Interviewer: The target is large ribosomal subunit protein eL18: MPKPTGPTNPQLRKLLRLLREQGKKQQARIWLEMAERLERPRRSRAEVNLSQINRYTENGSTVAVPGKVLAAGRLDHPVRVAALTFSAAAKRKIIAAGGSVLTLQQLLEENPTGKEVKLMG

The starting nanobody, numbered sequentially, is: QLQLVESGGGLVQAGGSLRLSCTASGSSDLMGWFRQGPGKEREFVASIELDEGEKYYADSVKGRFTISRDNAKNTLYLQMNSLKSEDTAVYYCAAFKDTPGNYIYTHWGKGTRVTVSS

Computed backbone of the complex, before any changes:
């Protein structure tokens, strides 16, 4: 059983519960892994720049980040990106490249099995 | 309330050219063109950032399409050259306002149809 991340944030606690429920129900290890990484202290969570997303994805890829997406680098193809948070510049650059920004809960709800989703960070 | 009106669609011969226009009634941070072909999902075509002018293109249209803007007329253009049958679609103008909590293009035109005949 993973340790709580120490959250007093009810939105994060709800997300963790949903991820574990769907991960078990759908036998989708990606959501269980996502929950584990999100339980880590904030300083240990992923921070992923657009250059990393650009390097490891293709047109139309879907990426889930257990942390924050930052704007360093360029994104030159459409990617659907879900994360806890985005810098303002990262959000704009994702949209400008024809991609989409989602919350992790939104991605979980539209794709409970996690098929074709890349976990980054 | 931001409104977007496209024009310039029509029937054009393969290899030909067409220019689409989109007049906006207000400001935004980013504008773009999307298209939806028969039986296909809507796809990204091109976009332009309105402060810095940086342009983005889908791979399928690079070198053939040029996005531009006339700031005085608040009008977005898409110059489409070397048209192919796969470019047949309804083309939509879209605008994005970079406000807290907004993650999508929230304003869309009604679309203008482009048909490329062989």
């Amino acid at each position: 059983m993973p340790k709580p991340t120490g959250p007093t944030n009810p939105q994060l606690r709800k997300l963790l519960r949903l991820l574990r429920e769907q991960g078990k129900k759908q036998q989708a290890r990606i959501w269980l892994e996502m929950a584990e990484r999100l339980e880590r202290p904030r300083r240990s969570r992923a921070e992923v720049n657009l250059s990393q997303i650009n390097r490891y994805t293709e047109n139309g890829s879907t990426v889930a980040v257990p942390g924050k997406v930052l704007a360093a680098g360029r994104l030159d193809h459409p990617v659907r990106v879900a994360a806890l948070t985005f810098s303002a510049a990262a959000k704009r650059k994702i949209i400008a490249a024809g991609g989409s920004v989602l919350t992790l809960q939104q991605l979980l709800e539209e794709n409970p099995t996690g098929k074709e989703v890349k976990l980054m960070g | 309330q931001l409104q977007l009106v496209e024009s310039g669609g029509g029937l054009v011969q393969a290899g030909g050219s067409l220019r689409l226009s989109c007049t906006a009634s207000g400001s935004s941070d980013l504008m773009g063109w999307f298209r939806q072909g028969p039986g296909k999902e809507r796809e990204f075509v091109a976009s332009i950032e309105l402060d810095e002018g940086e342009k983005y293109y889908a791979d399928s249209v690079k070198g053939r399409f040029t996005i531009s803007r006339d700031n005085a007329k608040n009008t977005l253009y898409l110059q489409m050259n070397s048209l192919k049958s796969e470019d047949t679609a309804v083309y939509y103008c879209a605008a994005f306002k970079d406000t807290p909590g907004n993650y999508i293009y929230t304003h869309w035109g009604k679309g203008t149809r482009v048909t490329v005949s062989s």

Designer: Every structure and outcome here is a computer prediction, with nothing measured in a lab.

Interviewer: The first round changes the binder's aspartate 98 to glutamate and tyrosine 105 to phenylalanine. What happens?

Designer: Asp98 forms a salt bridge with target Lys91, while Tyr105 rests against target Ile95 and hydrogen-bonds to its backbone. The pair is computed to be strongly unfavorable, with no reliable binding pose. The longer acid, the missing hydroxyl or both could be responsible.

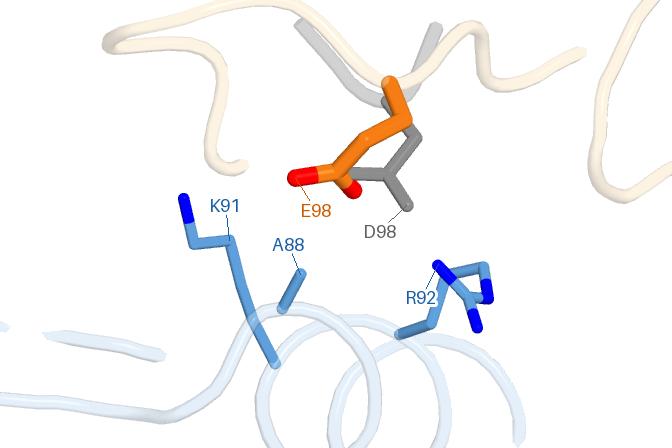
Binder aspartate 98 to glutamate, with the old side chain gray, the new one orange, and target Ala88, Lys91 and Arg92 blue. Dashes in these pictures mark polar contacts in a single prediction; the text follows the consensus of the predictions, so the two can differ.

Interviewer: What about leucine 30 to aspartate with glutamate 49 to aspartate?

Designer: Leu30 lies against target Ile95 and Ala96, and Glu49 only grazes target Arg92 and Ala96. These substitutions are expected to reduce affinity sharply, and the binder's placement becomes uncertain. A charge facing that nonpolar helix surface is probably costly.

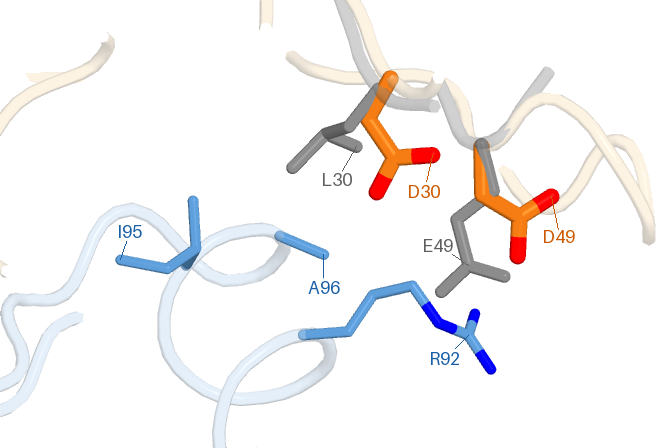
Leucine 30 and glutamate 49 to aspartate, overlaid on the earlier pose by target Arg92, Ile95 and Ala96.

Interviewer: And aspartate 98 to glutamate with asparagine 102 to alanine?

Designer: Both original residues engage target Lys91, Asp98 by its salt bridge and Asn102 by a backbone hydrogen bond. The variant is far less likely to bind, by the model. No dependable complex emerges, perhaps because the loop's hold on that lysine is disturbed.

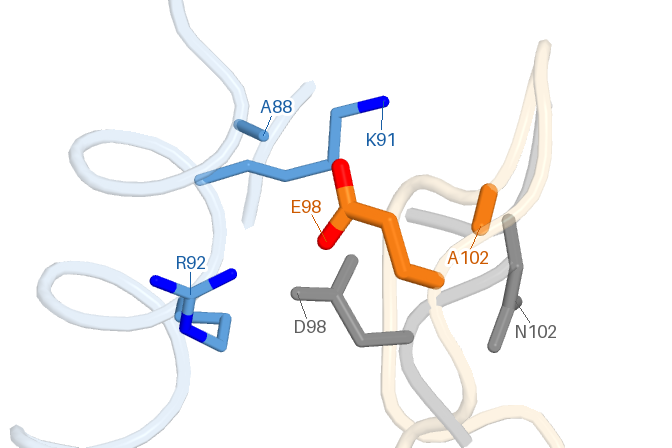
Aspartate 98 to glutamate and asparagine 102 to alanine, near target Ala88, Lys91 and Arg92.

Interviewer: Next come leucine 30 to proline and tyrosine 103 to leucine.

Designer: Leu30 covers target Ile95 and Ala96, and Tyr103 leans on target Lys91 and Val101. This is computed to be very unfavorable, leaving no trustworthy pose. Proline may distort its loop, or leucine may replace the ring poorly.

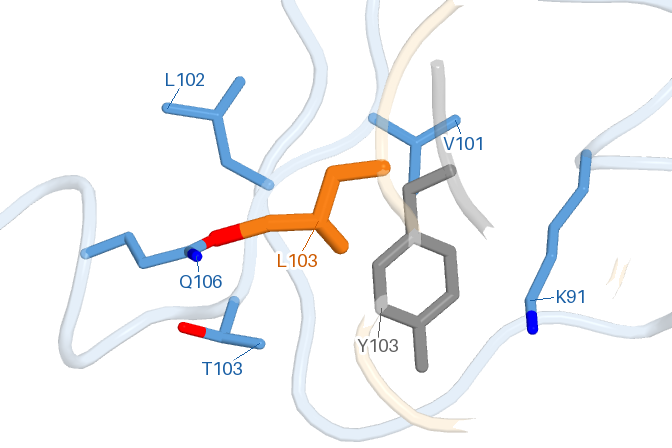
Tyrosine 103 to leucine, near target Lys91, Val101 and Gln106.

Interviewer: How do aspartate 98 to tyrosine and tyrosine 105 to valine fare?

Designer: The originals supply the bridge to target Lys91 and the hydrogen bond and packing at target Ile95. The change is expected to reduce affinity greatly. Docking is uncertain, plausibly because tyrosine lacks the charge and valine lacks the reach and hydroxyl.

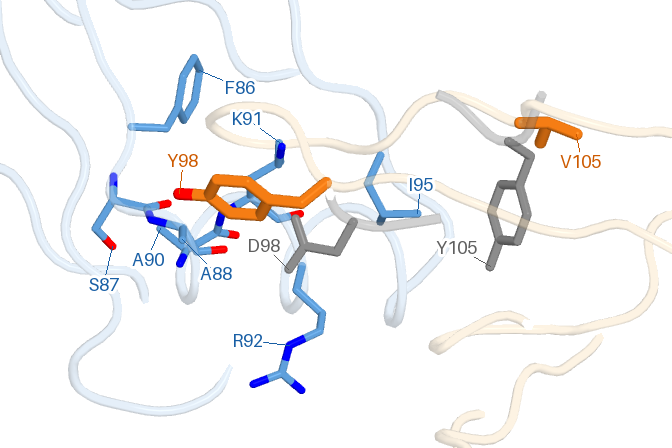
Aspartate 98 to tyrosine and tyrosine 105 to valine, overlaid on the earlier pose by target Lys91, Arg92 and Ile95.

Interviewer: What of glutamate 54 to tryptophan with tyrosine 103 to methionine?

Designer: Glu54 pairs with target Arg74, and Tyr103 touches target Lys91 and Val101. By the model, binding becomes much less likely, with no settled arrangement. Losing the salt bridge may matter, though the two effects cannot be separated.

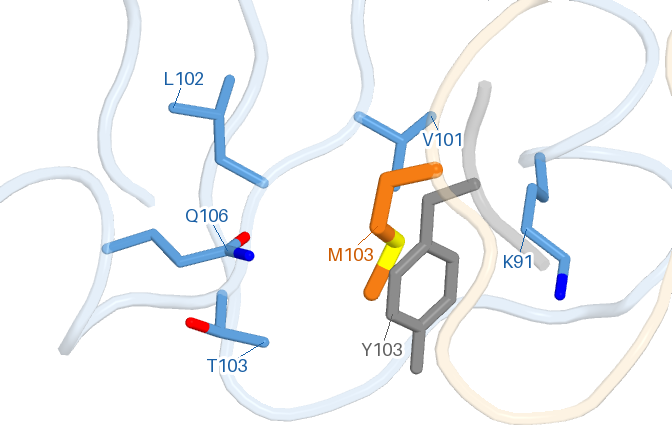
Tyrosine 103 to methionine, near target Lys91, Val101 and Gln106.

Interviewer: And tyrosine 103 to leucine with tyrosine 105 to isoleucine?

Designer: Between them, these rings cover target Lys91, Val101 and Ile95. Replacing both is computed to be highly unfavorable, and no credible pose results. Isoleucine cannot reproduce Tyr105's side-chain hydrogen bond, which may contribute.

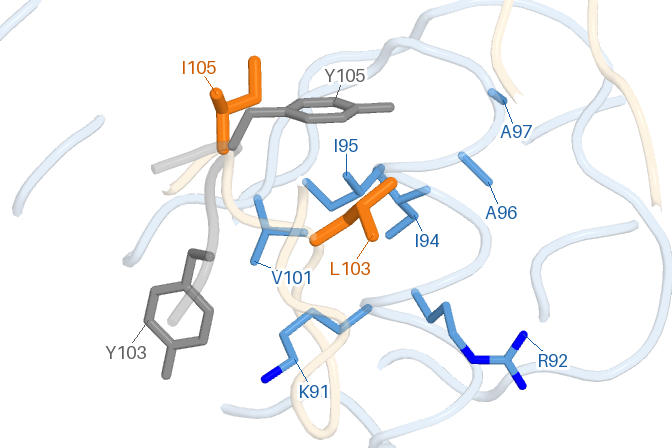
Tyrosine 103 to leucine and tyrosine 105 to isoleucine, overlaid on the earlier pose by target Lys91, Ile95 and Val101.

Interviewer: Still on the starting design, what does glutamate 49 to aspartate do alone?

Designer: Glu49 makes only glancing contact with target Arg92 and Ala96. Shortening it is expected to enhance affinity greatly, making this the best design so far. The binder's Asp49 and Asp51 both gain salt bridges to that arginine, so the shorter acid seems to fit it better. This also points to Asp30 as the problem in the second round.

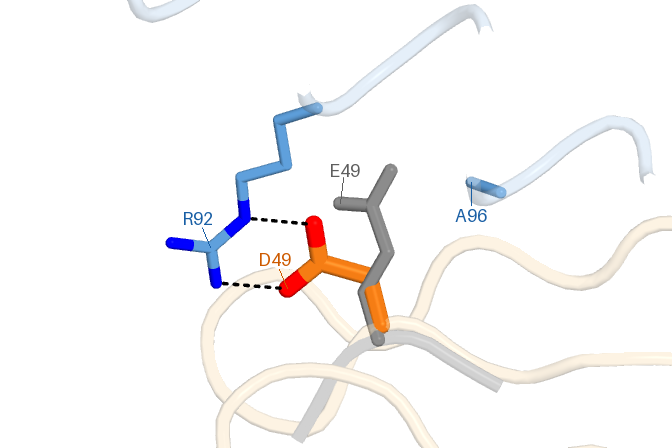
Glutamate 49 to aspartate, near target Arg92 and Ala96.

Interviewer: With Asp49 kept, what about phenylalanine 96 to tryptophan and asparagine 102 to alanine?

Designer: Phe96 touches target Ile95, and Asn102 has its backbone hydrogen bond to target Lys91. The pair is computed to be favorable, and both carry forward. Trp96 spans target Lys91, Arg92 and Ile95, while Ala102 just brushes the lysine.

Binder Tyr103 trades contact with that lysine for a backbone-to-backbone hydrogen bond with target Val101. Binder Ile104 meets target Ser100, and Asp98 loses a bridge to target Arg92. The larger ring and the backbone pairing may both help, but neither substitution is isolated.

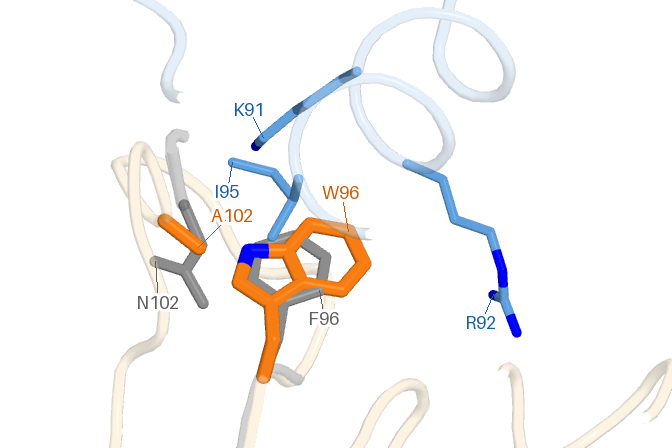
Phenylalanine 96 to tryptophan and asparagine 102 to alanine, near target Lys91, Arg92 and Ile95.

Interviewer: Then serine 47 to tryptophan and tyrosine 103 to isoleucine?

Designer: Ser47 hydrogen-bonds to the backbone of target Ala96, while Tyr103 pairs with target Val101 and touches target Gln106. The model makes this variant far less likely to bind and cannot place it reliably. Tryptophan may be too bulky for the serine's site.

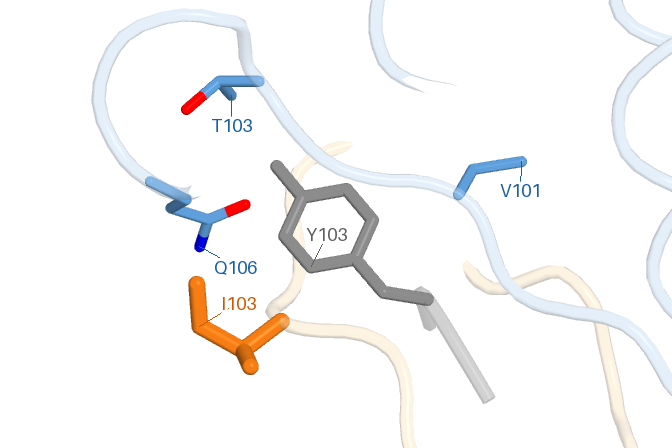
Tyrosine 103 to isoleucine, overlaid on the earlier pose by target Val101, Thr103 and Gln106.

Interviewer: What follows from leucine 30 to phenylalanine and glycine 101 to alanine?

Designer: Leu30 now sits against target Arg92, Ile95 and Ala96, whereas binder Gly101 has no consistent contact. The pair is expected to reduce affinity steeply, with no clear pose. The ring might crowd the helix, or alanine might restrict the loop.

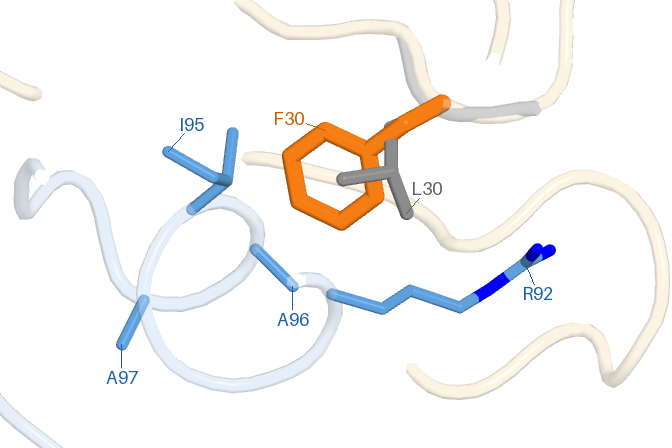
Leucine 30 to phenylalanine, overlaid on the earlier pose by target Arg92, Ile95 and Ala96.

Interviewer: And aspartate 51 to valine with aspartate 98 to arginine?

Designer: These acids bridge to target Arg92 and Lys91, respectively. The result is computed to be strongly unfavorable. Val51 and Asp49 lie against target Arg92, and Arg98 against target Ala88. Binder Glu52 gains a bridge to Arg92, but binder Asp29 loses its bonds there. Removing two acids probably suits this basic patch poorly.

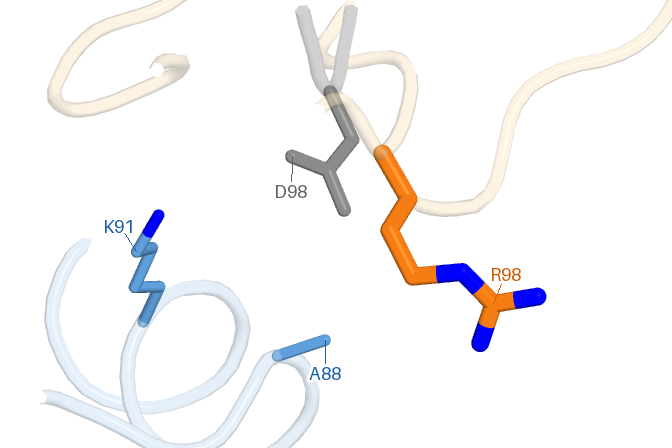
Aspartate 98 to arginine, near target Ala88 and Lys91.

Interviewer: How about aspartate 29 to tyrosine and threonine 99 to tryptophan?

Designer: Asp29 holds target Arg92 by a salt bridge and a backbone hydrogen bond, and Thr99 has a backbone hydrogen bond to target Lys91. Binding is much less likely, by the model, and the pose is unresolved. Lost charge and added bulk are both plausible causes.

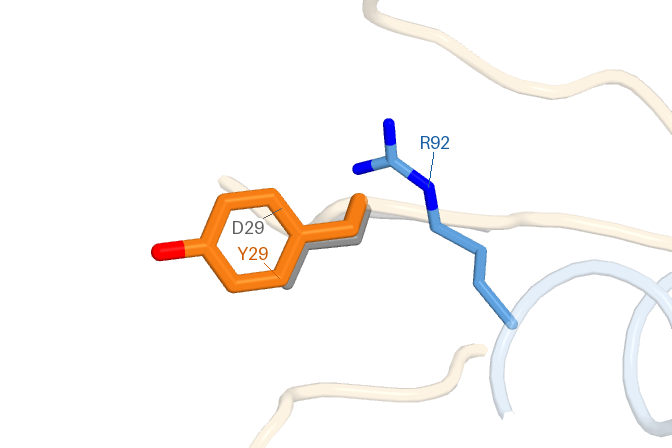
Aspartate 29 to tyrosine, near target Arg92.

Interviewer: Next are tyrosine 56 to phenylalanine and threonine 99 to glutamine.

Designer: Tyr56 contacts target Arg74, Ala96 and Ala97, and Thr99 bonds to target Lys91. The substitutions are expected to reduce affinity greatly. Phe56 keeps the alanines but loses the arginine, and Gln99 scarcely reaches the lysine. Either loss could contribute.

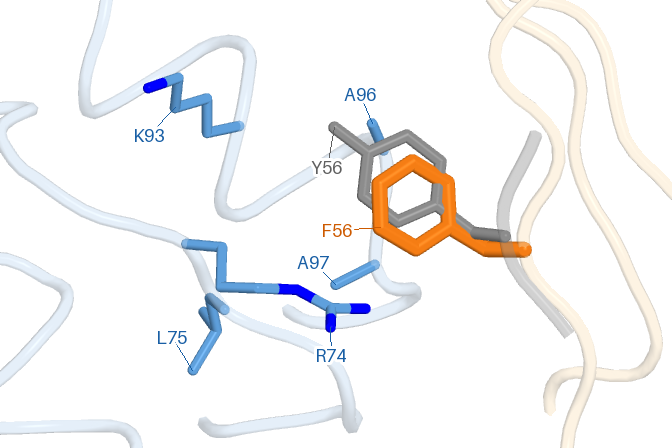
Tyrosine 56 to phenylalanine, near target Arg74, Ala96 and Ala97.

Interviewer: What about aspartate 51 to proline with tyrosine 56 to arginine?

Designer: Asp51 bridges to target Arg92, and Tyr56 lies along target Arg74, Ala96 and Ala97. This is computed to be very unfavorable. Arg56 keeps the alanine contacts and hydrogen-bonds to target Leu75's backbone, but sits close to the positive Arg74. Pro51 merely rests on Arg92, which again gains binder Glu52 and loses binder Asp29. Repulsion and lost bridges probably outweigh the new bonds.

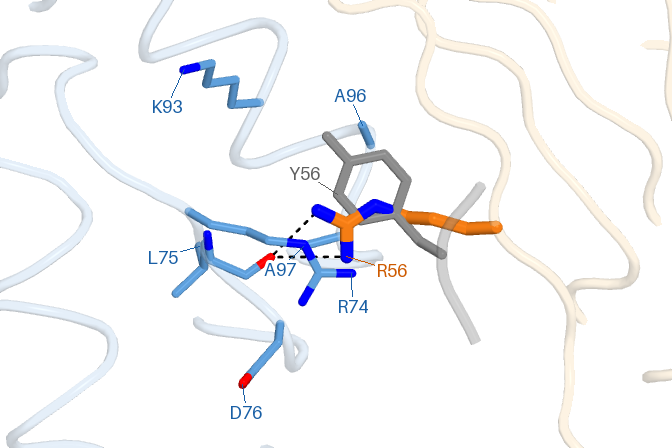
Tyrosine 56 to arginine, near target Arg74, Leu75, Ala96 and Ala97.

Interviewer: And leucine 30 to aspartate with aspartate 98 to serine?

Designer: Leu30 nestles against target Arg92, Ile95 and Ala96, and Asp98 pairs with target Lys91. By the model, this variant is far less likely to bind, and it has no convincing pose. Charge on the nonpolar patch is again a suspect.

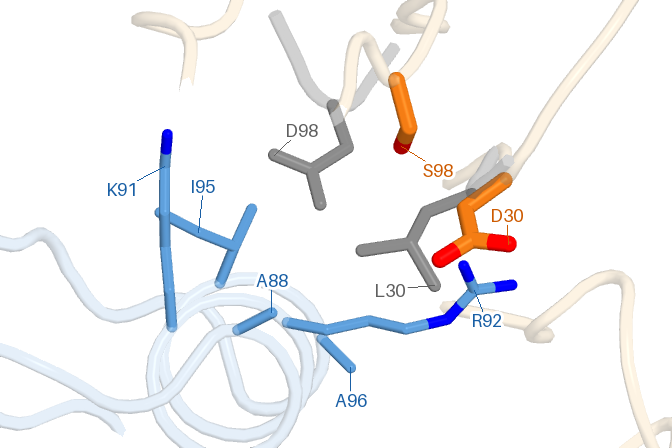
Leucine 30 to aspartate and aspartate 98 to serine, overlaid on the earlier pose by target Lys91, Arg92 and Ile95.

Interviewer: What do proline 100 to threonine and tyrosine 103 to glycine do?

Designer: Pro100 has no lasting contact, while Tyr103 touches target Val101 and Gln106 and pairs with the valine's backbone. The change is expected to enhance affinity, and both substitutions stay. Thr100 also lacks a steady contact, and Gly103 keeps the backbone pairing. Target Lys91 gains a backbone hydrogen bond with binder Gly101 but loses its bonds to Asp98 and Thr99. The contacts alone do not explain the gain, though a more flexible loop may settle better.

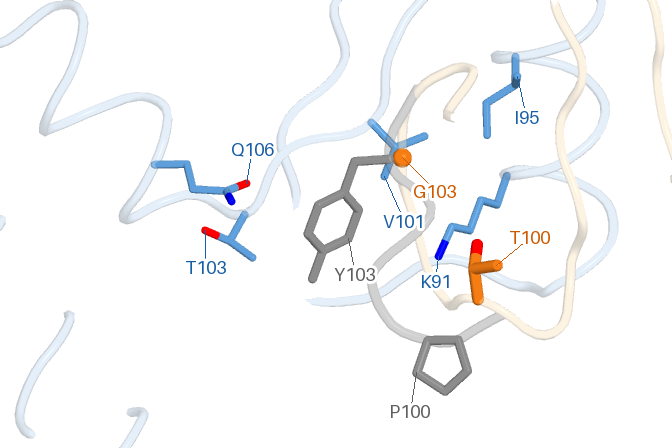
Tyrosine 103 to glycine and proline 100 to threonine, near target Lys91, Val101 and Gln106.

Interviewer: Which design is best overall?

Designer: The one carrying Asp49, Trp96, Thr100, Ala102 and Gly103, which by the model is far more likely to bind than the start: QLQLVESGGGLVQAGGSLRLSCTASGSSDLMGWFRQGPGKEREFVASIDLDEGEKYYADSVKGRFTISRDNAKNTLYLQMNSLKSEDTAVYYCAAWKDTTGAGIYTHWGKGTRVTVSS

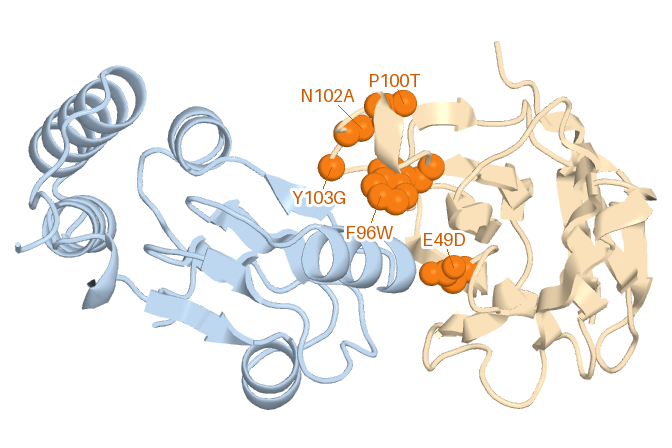
The final complex, with the target pale blue, the binder pale orange and the side chains that differ from the start as orange spheres.

Interviewer: So what does this target want from a binder?

Designer: The predictions favor acids around the target's arginines: Asp29, Asp49 and Asp51 at Arg92, and Glu54 at Arg74. The short acid at 49 is the only substitution assessed alone.

They also favor nonpolar cover over target Ile95, Ala96 and Ala97, from binder Leu30, Phe44, Tyr56, Trp96 and Tyr105, with the hydroxyls of Ser47 and Tyr105 bonding to the helix backbone. Binder Gly101 and Gly103 attach through their backbones to target Lys91 and Val101, so position 103 needs no ring, at least alongside Thr100.

Although the evidence comes from paired substitutions, the predictions argue against charge, proline or a large ring at binder position 30, bulk at 47, stripping the acids that face the arginines, adding positive charge near the target's basic residues, and replacing Tyr56 or Tyr105.